# Mutating a nanobody against an MmcB-related protein

The target is a protein from Pseudomonadota related to the DNA repair protein MmcB, possibly a single domain of it. The binding site spans strands carrying both hydrophobic and acidic side chains, along with nearby loops and helices.

Target sequence: MPGQLLARGVCRHLASQGFAVIEEFTPERGKRVDVMALGPNGEIWVVECKSSRADFMTDGKWRGYLEWCDRYFWAVDQDFPTDLLPDGTGLIIADAYDAEVLRMAPEEKLPGSRRNALIRKFAAQAARRLQLLRDPDFGLTPY

Starting nanobody (VHH): QVQLQESGGGLVQPGGSLRLSCAASGTTSSIYLDGWYRQAPGKERELVASILPRGRLKYAESVEGRFTISRDNVKNTLYLQMNSLKPEDTAMYYCRDILTHSWGQGTQVTVSS

Structure prediction before any mutation:
């Protein structure tokens, strides 16, 4: 299943559980995660969607995202070879309409300063996207 | 290691009923039994019924209204209630654990007069 459809199911589920969710979040320049979820108590979850063995095997940079979340999850469909996925991570089974946490990720709490920076980045990116819906020319640089 | 055992197959007359069970054993980790599949001689394995995330149900068009899938998470057992059986339901029936990509050995269902 395409990663965008997995992310939709993940976002639907996590939103129903009280998380604020954003797709394609940028924790720092040059890096992007498929889903970031901000919980009601300030929990930060990152979810990476994988569509196939090849998709997972070509991702050499995923470990670098562990420093931007309290819990890290893989989201895959029911046909994905889940035995490829590292044991020290969470597992979500998803389709385009919903998702279910099958293995809770271990918690590695972020330092407070990094948590605060990520929450501000979440707010800024969410606010910009919301304003672009209201004013599609918002933020365009004239050249 | 996960081992899956299907049971409940057999020979039945058209219009009859069977209940299949798939029991999982040999593991201390999570098991996720997602569905029933079947393979008739000379055909590819096909989905019969599955449990999608958060318990949504999906059935093959040919069995909808006649078959009912259910799962007992306490017993790690998957069930298929098959009613109004037809000769075209004759096949080897399999269950699957998606966490290990394991299949059972199958249970034969034969529908004939």
């Amino acid at each position: 299943m395409p990663g965008q459809l997995l992310a939709r199911g993940v976002c639907r589920h996590l939103a129903s559980q009280g998380f604020a969710v954003i797709e394609e979040f940028t924790p720092e320049r040059g890096k992007r995660v498929d889903v970031m979820a901000l919980g009601p108590n300030g929990e930060i979850w990152v979810v990476e969607c994988k569509s196939s063995r090849a998709d997972f095997m070509t991702d050499g940079k995923w470990r670098g995202y562990l420093e931007w979340c309290d819990r890290y999850f893989w989201a895959v469909d029911q046909d994905f070879p889940t035995d490829l996925l590292p044991d020290g991570t969470g597992l979500i089974i998803a389709d385009a309409y919903d998702a279910e946490v099958l293995r809770m990720a271990p918690e590695e709490k972020l330092p407070g300063s990094r948590r605060n920076a990520l929450i501000r980045k979440f707010a800024a990116q969410a606010a910009r996207r919301l304003q672009l819906l209201r004013d599609p020319d918002f933020g365009l640089t004239p050249y | 290691q996960v081992q899956l055992q299907e049971s409940g197959g057999g020979l039945v007359q058209p219009g009859g009923s069977l209940r299949l069970s798939c029991a999982a054993s040999g593991t201390t980790s999570s098991i996720y039994l997602d569905g029933w599949y079947r393979q008739a001689p000379g055909k590819e394995r096909e989905l019969v019924a599955s449990i999608l995330p958060r318990g949504r149900l999906k059935y093959a068009e040919s069995v909808e209204g006649r078959f009912t899938i259910s799962r007992d998470n306490v017993k790690n057992t998957l069930y298929l209630q098959m009613n109004s059986l037809k000769p075209e339901d004759t096949a080897m029936y399999y269950c699957r654990d998606i966490l290990t990509h394991s299949w059972g050995q199958g249970t034969q269902v034969t529908v004939s007069s």

Numbering is sequential along each chain, with no antibody scheme. Nothing here is measured in a lab: structures and outcomes alike are computed. Each design mutates the incumbent, the best binder so far, and is compared with it.

## 1. L52I and L99I

With L52I in CDR2 and L99I in CDR3, predicted affinity rises sharply. Binder Leu52 only grazes the target, whereas Ile52 packs against target Gln78 and Ile93. Position 99 meets target Leu102 with either side chain. Isoleucine's branching may fit better, but neither mutation can be credited alone. This design becomes the incumbent.

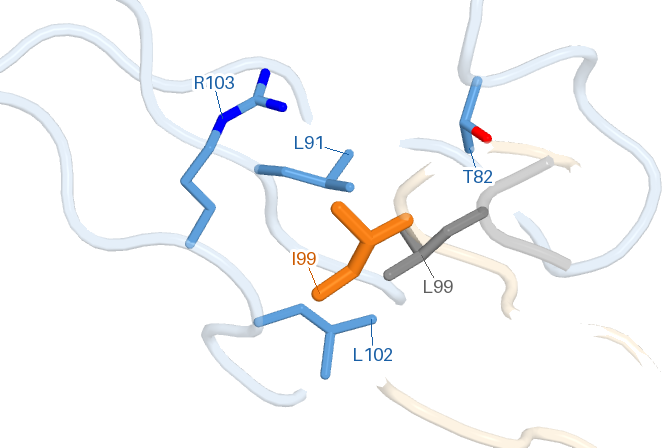
L99I beside target Thr82, Leu91, Leu102 and Arg103, with the old side chain gray, the new one orange and target residues blue. Each close-up shows one of several predicted models, with close polar atoms joined by dashes; the discussion ignores those that don't recur across predictions.

## 2. R54H

From what the model says, R54H in CDR2 likely has little effect on binding. Histidine gives up arginine's salt bridge to target Asp98, but keeps a backbone hydrogen bond to target Glu100 and adds a bond to the backbone of target Ala99, which may compensate. The incumbent stays.

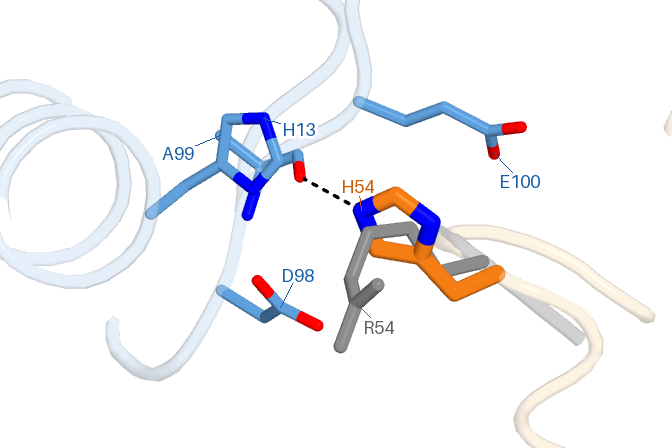
R54H near target His13, Asp98, Ala99 and Glu100.

## 3. P53S

Swapping in P53S is expected to leave a much weaker binder. Binder Pro53, in CDR2, rests against target Asp95, Asp98 and Ala99. With serine, the complex cannot be modelled reliably; a small polar side chain may offer too little packing surface.

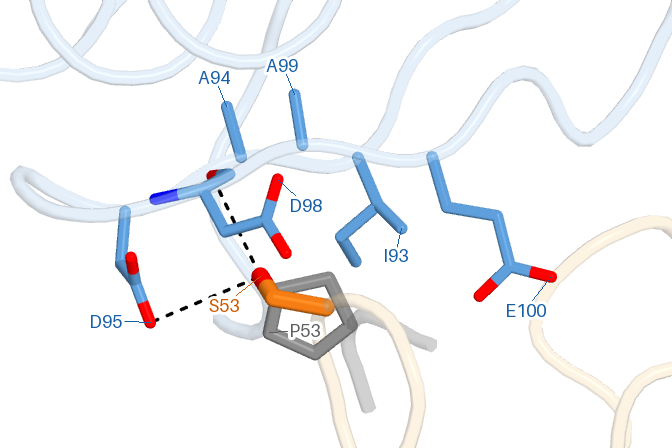
P53S with target residues including Ile93, Asp95, Asp98 and Ala99.

## 4. R54G

For R54G, the predicted call is greatly weakened binding. Glycine loses the salt bridge to target Asp98, the backbone bond to Glu100 and the packing on His13, Ala99 and Glu100. Unlike histidine, it offers nothing in exchange, and it may loosen the loop.

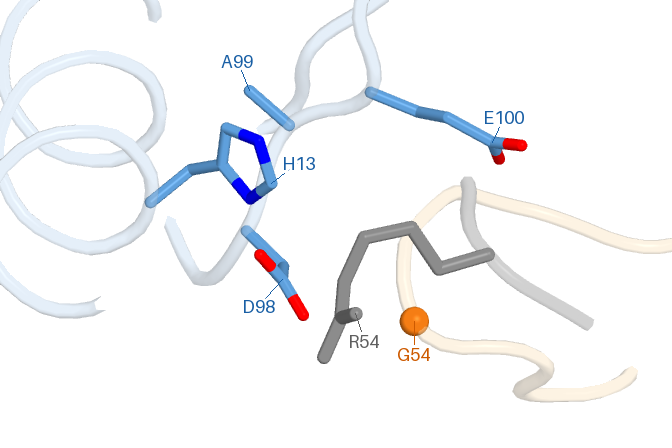
R54G alongside target His13, Asp98, Ala99 and Glu100.

## 5. Y32Q and R54Y

Given Y32Q and R54Y, the model expects greatly diminished binding. In the incumbent, CDR1's Tyr32 hydrogen-bonds to target Glu100 and packs on it and Leu102, while binder Arg54 pairs with target Asp98. No dependable arrangement emerges for this design, and either mutation could be responsible.

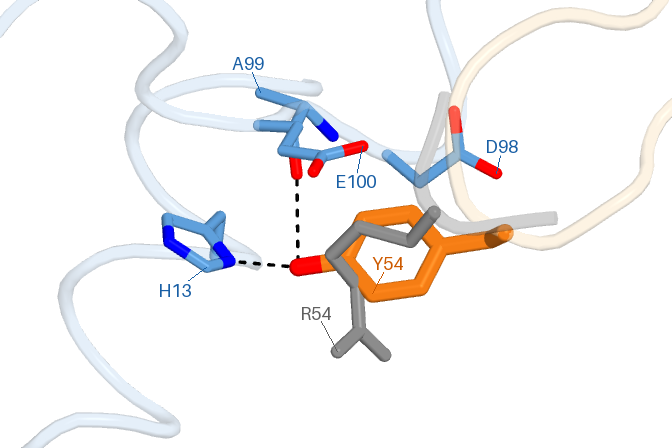
R54Y in relation to target His13, Asp98, Ala99 and Glu100.

## 6. R54L and R56M

The takeaway for R54L with R56M is that predicted binding deteriorates badly. These CDR2 arginines form salt bridges to target Asp98 and Asp95, respectively. Two hydrophobic replacements plausibly suit that acidic patch poorly, though the modelled complex is too uncertain to show new contacts.

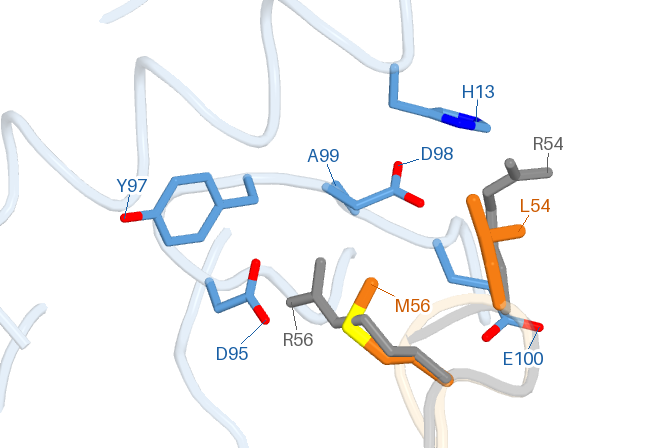
R54L and R56M near target Asp95, Tyr97, Asp98 and Glu100.

## 7. D34E

The D34E variant's predicted affinity falls steeply. Binder Asp34, in CDR1, hydrogen-bonds to target Gln78, while glutamate scarcely reaches a contact with it. The charge is unchanged, so the extra methylene probably misplaces the carboxylate.

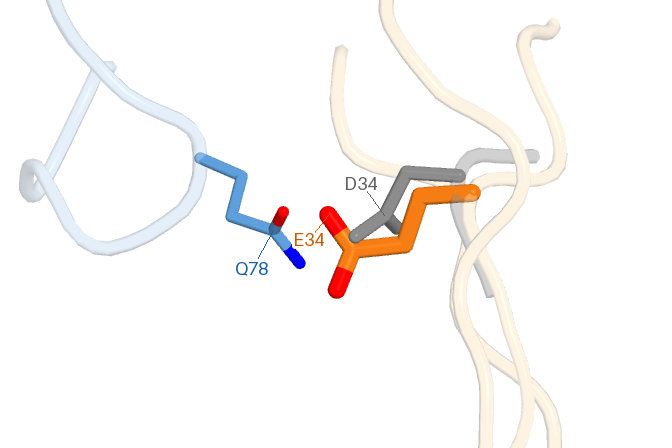
D34E next to target Gln78.

## 8. P53L

According to the model, P53L likely enhances binding. Leucine keeps proline's contacts, extends to target Ile93 and makes a backbone hydrogen bond to target Glu100. More hydrophobic surface may help, as may the backbone NH that proline lacks, though serine shows that an NH alone is insufficient. This design is the new incumbent.

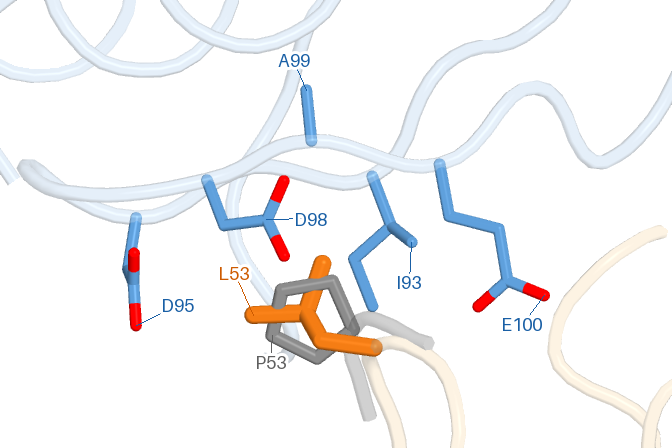
P53L among target Ile93, Asp95, Asp98, Ala99 and Glu100.

## 9. L53V and R54G

Swapping in L53V and R54G is predicted to give a far weaker binder. Valine still packs on target Ile93 but lacks the backbone bond to Glu100, and glycine forfeits the links to target Asp98 and Ala99. R54G is already damaging alone, so valine's share is unclear.

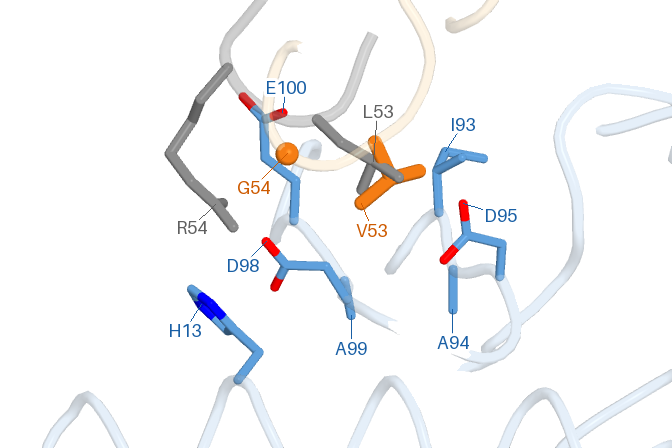
L53V and R54G with target residues including Ile93, Asp98, Ala99 and Glu100.

## 10. R56Y

For R56Y, the computed call is severely weakened binding. The salt bridge to target Asp95 gives way to a glancing contact. Over in CDR3, binder His101 also loses its hydrogen bond to target Asp83, hinting that the bulky ring shifts how the nanobody sits.

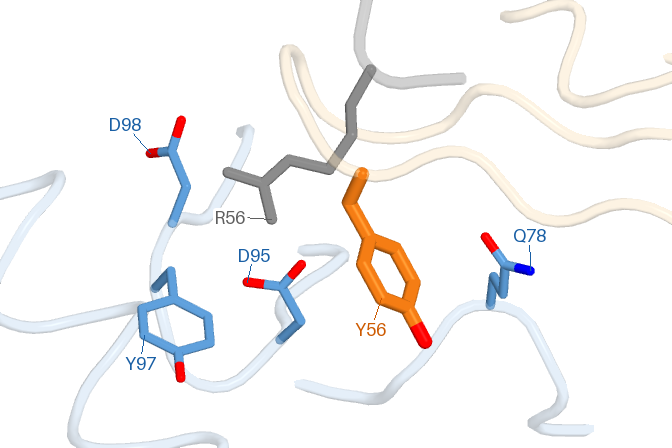
R56Y near target Gln78, Asp95, Tyr97 and Asp98.

## 11. R56K

Given R56K, the model expects essentially unaltered binding. Lysine, also flexible and positively charged, preserves the salt bridge to target Asp95. The incumbent keeps its arginine.

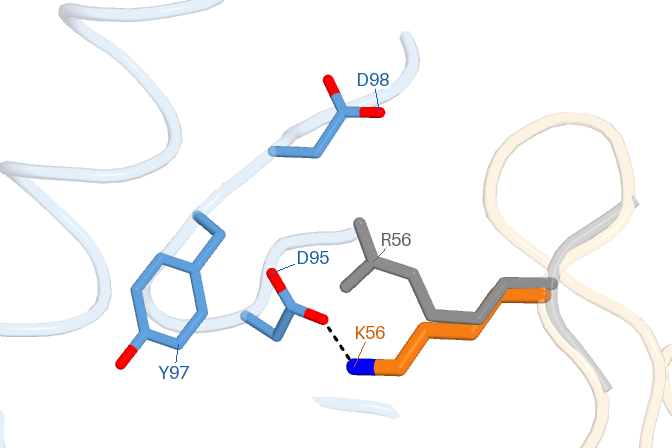
R56K beside target Asp95, Tyr97 and Asp98.

## 12. R56T

With R56T, predicted binding holds about steady. Threonine makes no lasting target contact, while binder Asp34 gains a backbone hydrogen bond to target Gln78. The salt bridge to target Asp95 thus appears dispensable, and tyrosine's penalty more likely reflects its bulk or shape. The incumbent is unchanged.

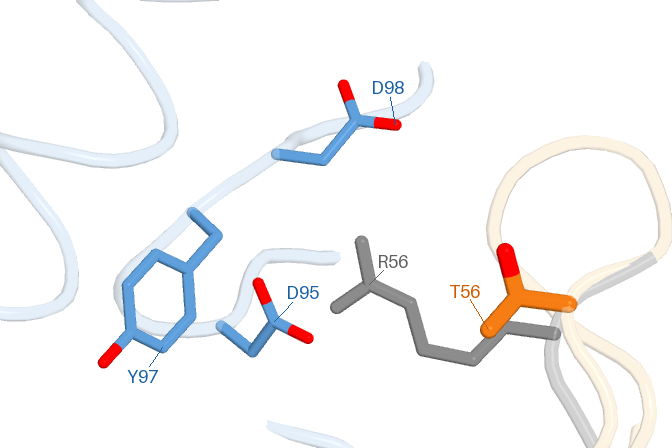
R56T alongside target Asp95, Tyr97 and Asp98.

## 13. Y32F and L53I

The variant with Y32F and L53I has lower predicted affinity. Phenylalanine still packs on target Leu102 but, lacking the hydroxyl, no longer engages Glu100. Isoleucine retains leucine's contacts and adds target Ala94. The missing hydrogen bond is a plausible cause, although this design cannot separate the mutations.

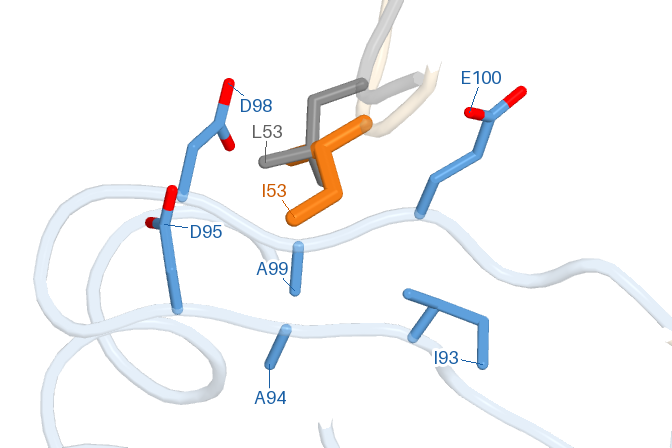
L53I with target residues including Ile93, Ala94, Asp98 and Glu100.

## 14. H101N

The model suggests that H101N in CDR3 likely enhances binding. Asparagine keeps the hydrogen bond and packing with target Asp83, and trades packing on Pro81 for a backbone hydrogen bond to Thr82. The smaller polar side chain may let the loop settle closer. This design takes over as incumbent.

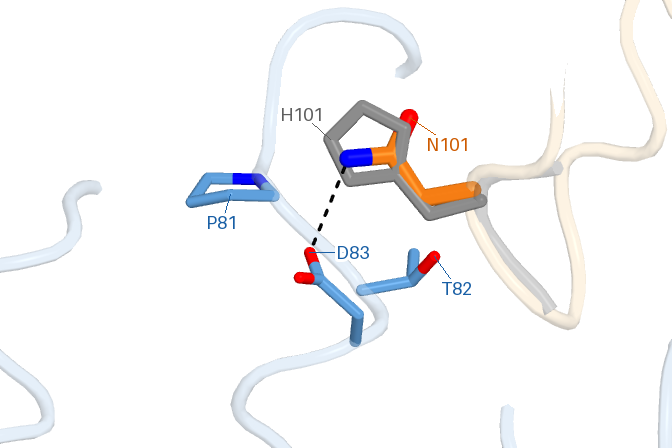
H101N beside target Pro81, Thr82 and Asp83.

## 15. D34S and R56Y

Swapping in D34S and R56Y is expected to leave a much weaker binder. The bonds from these positions to target Gln78 and Asp95 vanish, and binder Ile99 loses its packing on target Leu91. New hydrogen bonds elsewhere seem not to compensate. R56Y is costly alone, so serine's effect remains unresolved.

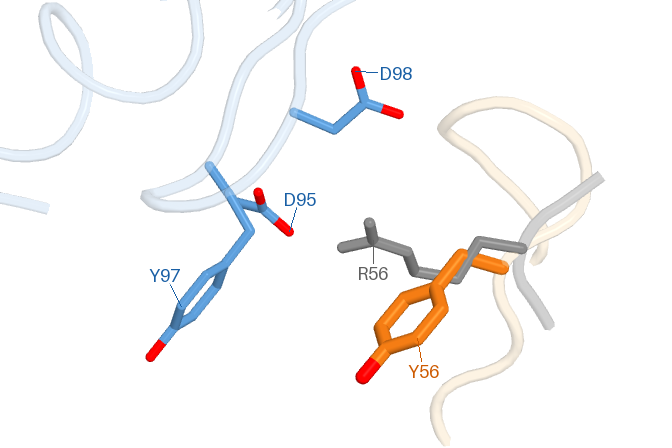
R56Y in relation to target Asp95, Tyr97 and Asp98.

## 16. R54K and N101T

For R54K with N101T, the predicted call is weakened binding. Lysine preserves arginine's bonds and adds one to target His13. Threonine hydrogen-bonds to target Thr82 but loses the bond to Asp83. That loss may matter, though binder Leu53 also slips off target Asp98, and neither mutation is tested alone.

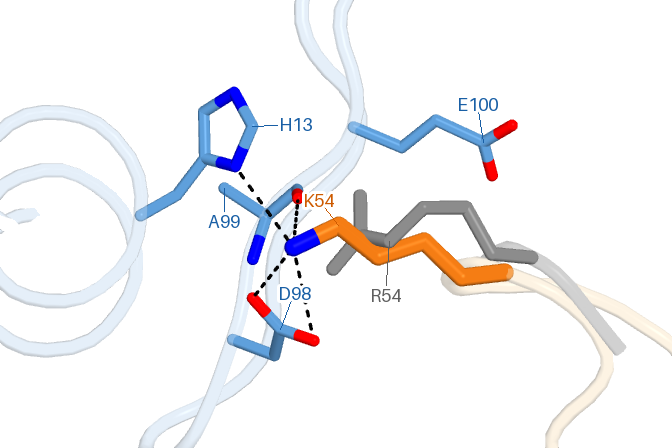
R54K near target His13, Asp98, Ala99 and Glu100.

## 17. S50G

Given S50G in CDR2, the model expects diminished binding. Both residues merely brush target Gln78, so direct contacts do not explain the result. Binder Ile99 loses its backbone bond to target Thr82, suggesting that serine may support the interface indirectly.

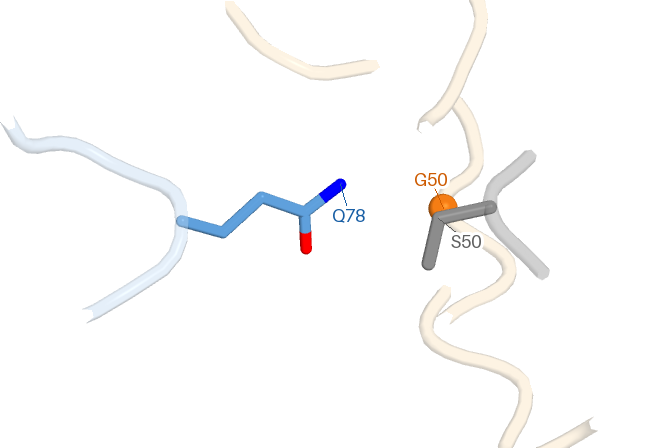
S50G next to target Gln78.

## 18. R54A and I99V

With R54A and I99V, predicted binding deteriorates. Alanine keeps the backbone bond to target Glu100 but loses those to Asp98 and Ala99. The shorter valine still packs on target Leu102 but no longer reaches Leu91. Either loss could contribute.

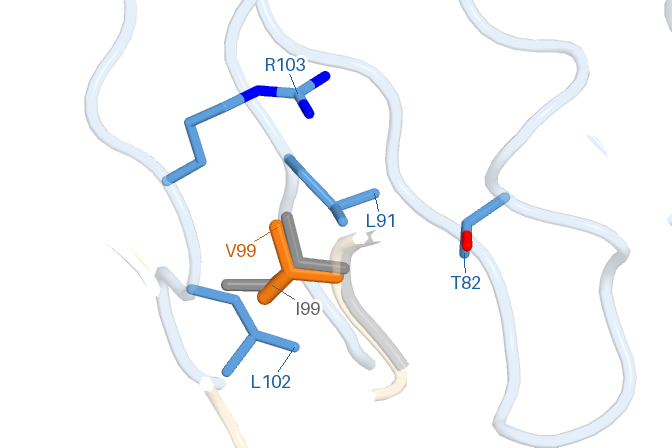
I99V among target Thr82, Leu91, Leu102 and Arg103.

## The best design

Design 14 is the overall best, carrying L52I, P53L, L99I and H101N. It is predicted to bind far better than the starting nanobody, with a confidently modelled interface.

Final sequence: QVQLQESGGGLVQPGGSLRLSCAASGTTSSIYLDGWYRQAPGKERELVASIILRGRLKYAESVEGRFTISRDNVKNTLYLQMNSLKPEDTAMYYCRDIITNSWGQGTQVTVSS

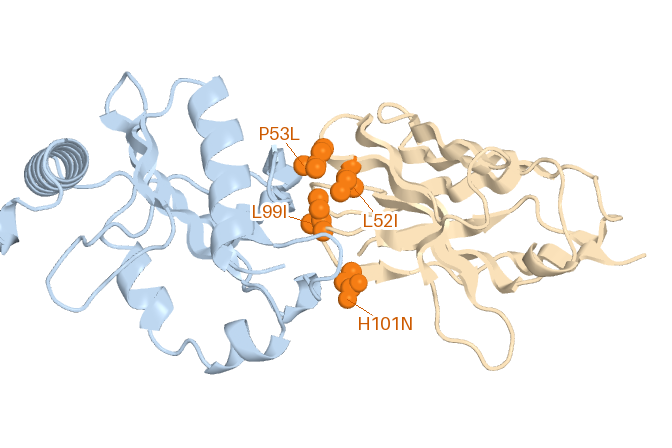
The whole final complex, with the target pale blue, the binder pale orange and side chains that differ from the start as orange spheres.

## What this target wants

The predictions favor aliphatic side chains against the target's strands: binder Ile52 and Leu53 on target Ile93, and binder Ile99 on target Leu91 and Leu102. Only Leu53's benefit is shown in isolation.

Around that packing, they favor well-placed polar groups: binder Tyr32 at target Glu100, binder Asp34 at target Gln78, and binder Asn101 at target Thr82 and Asp83, with the backbone of binder Ile98 and Ile99 also bonding to Thr82. Binder position 54 does best with arginine or histidine, both able to hydrogen-bond to the target's backbone at Ala99. Position 56 accepts arginine, lysine or threonine, so charge seems optional there.

The predictions argue against glycine at binder positions 50 and 54, serine at 53, glutamate at 34, tyrosine at 56, and making 54 and 56 hydrophobic together.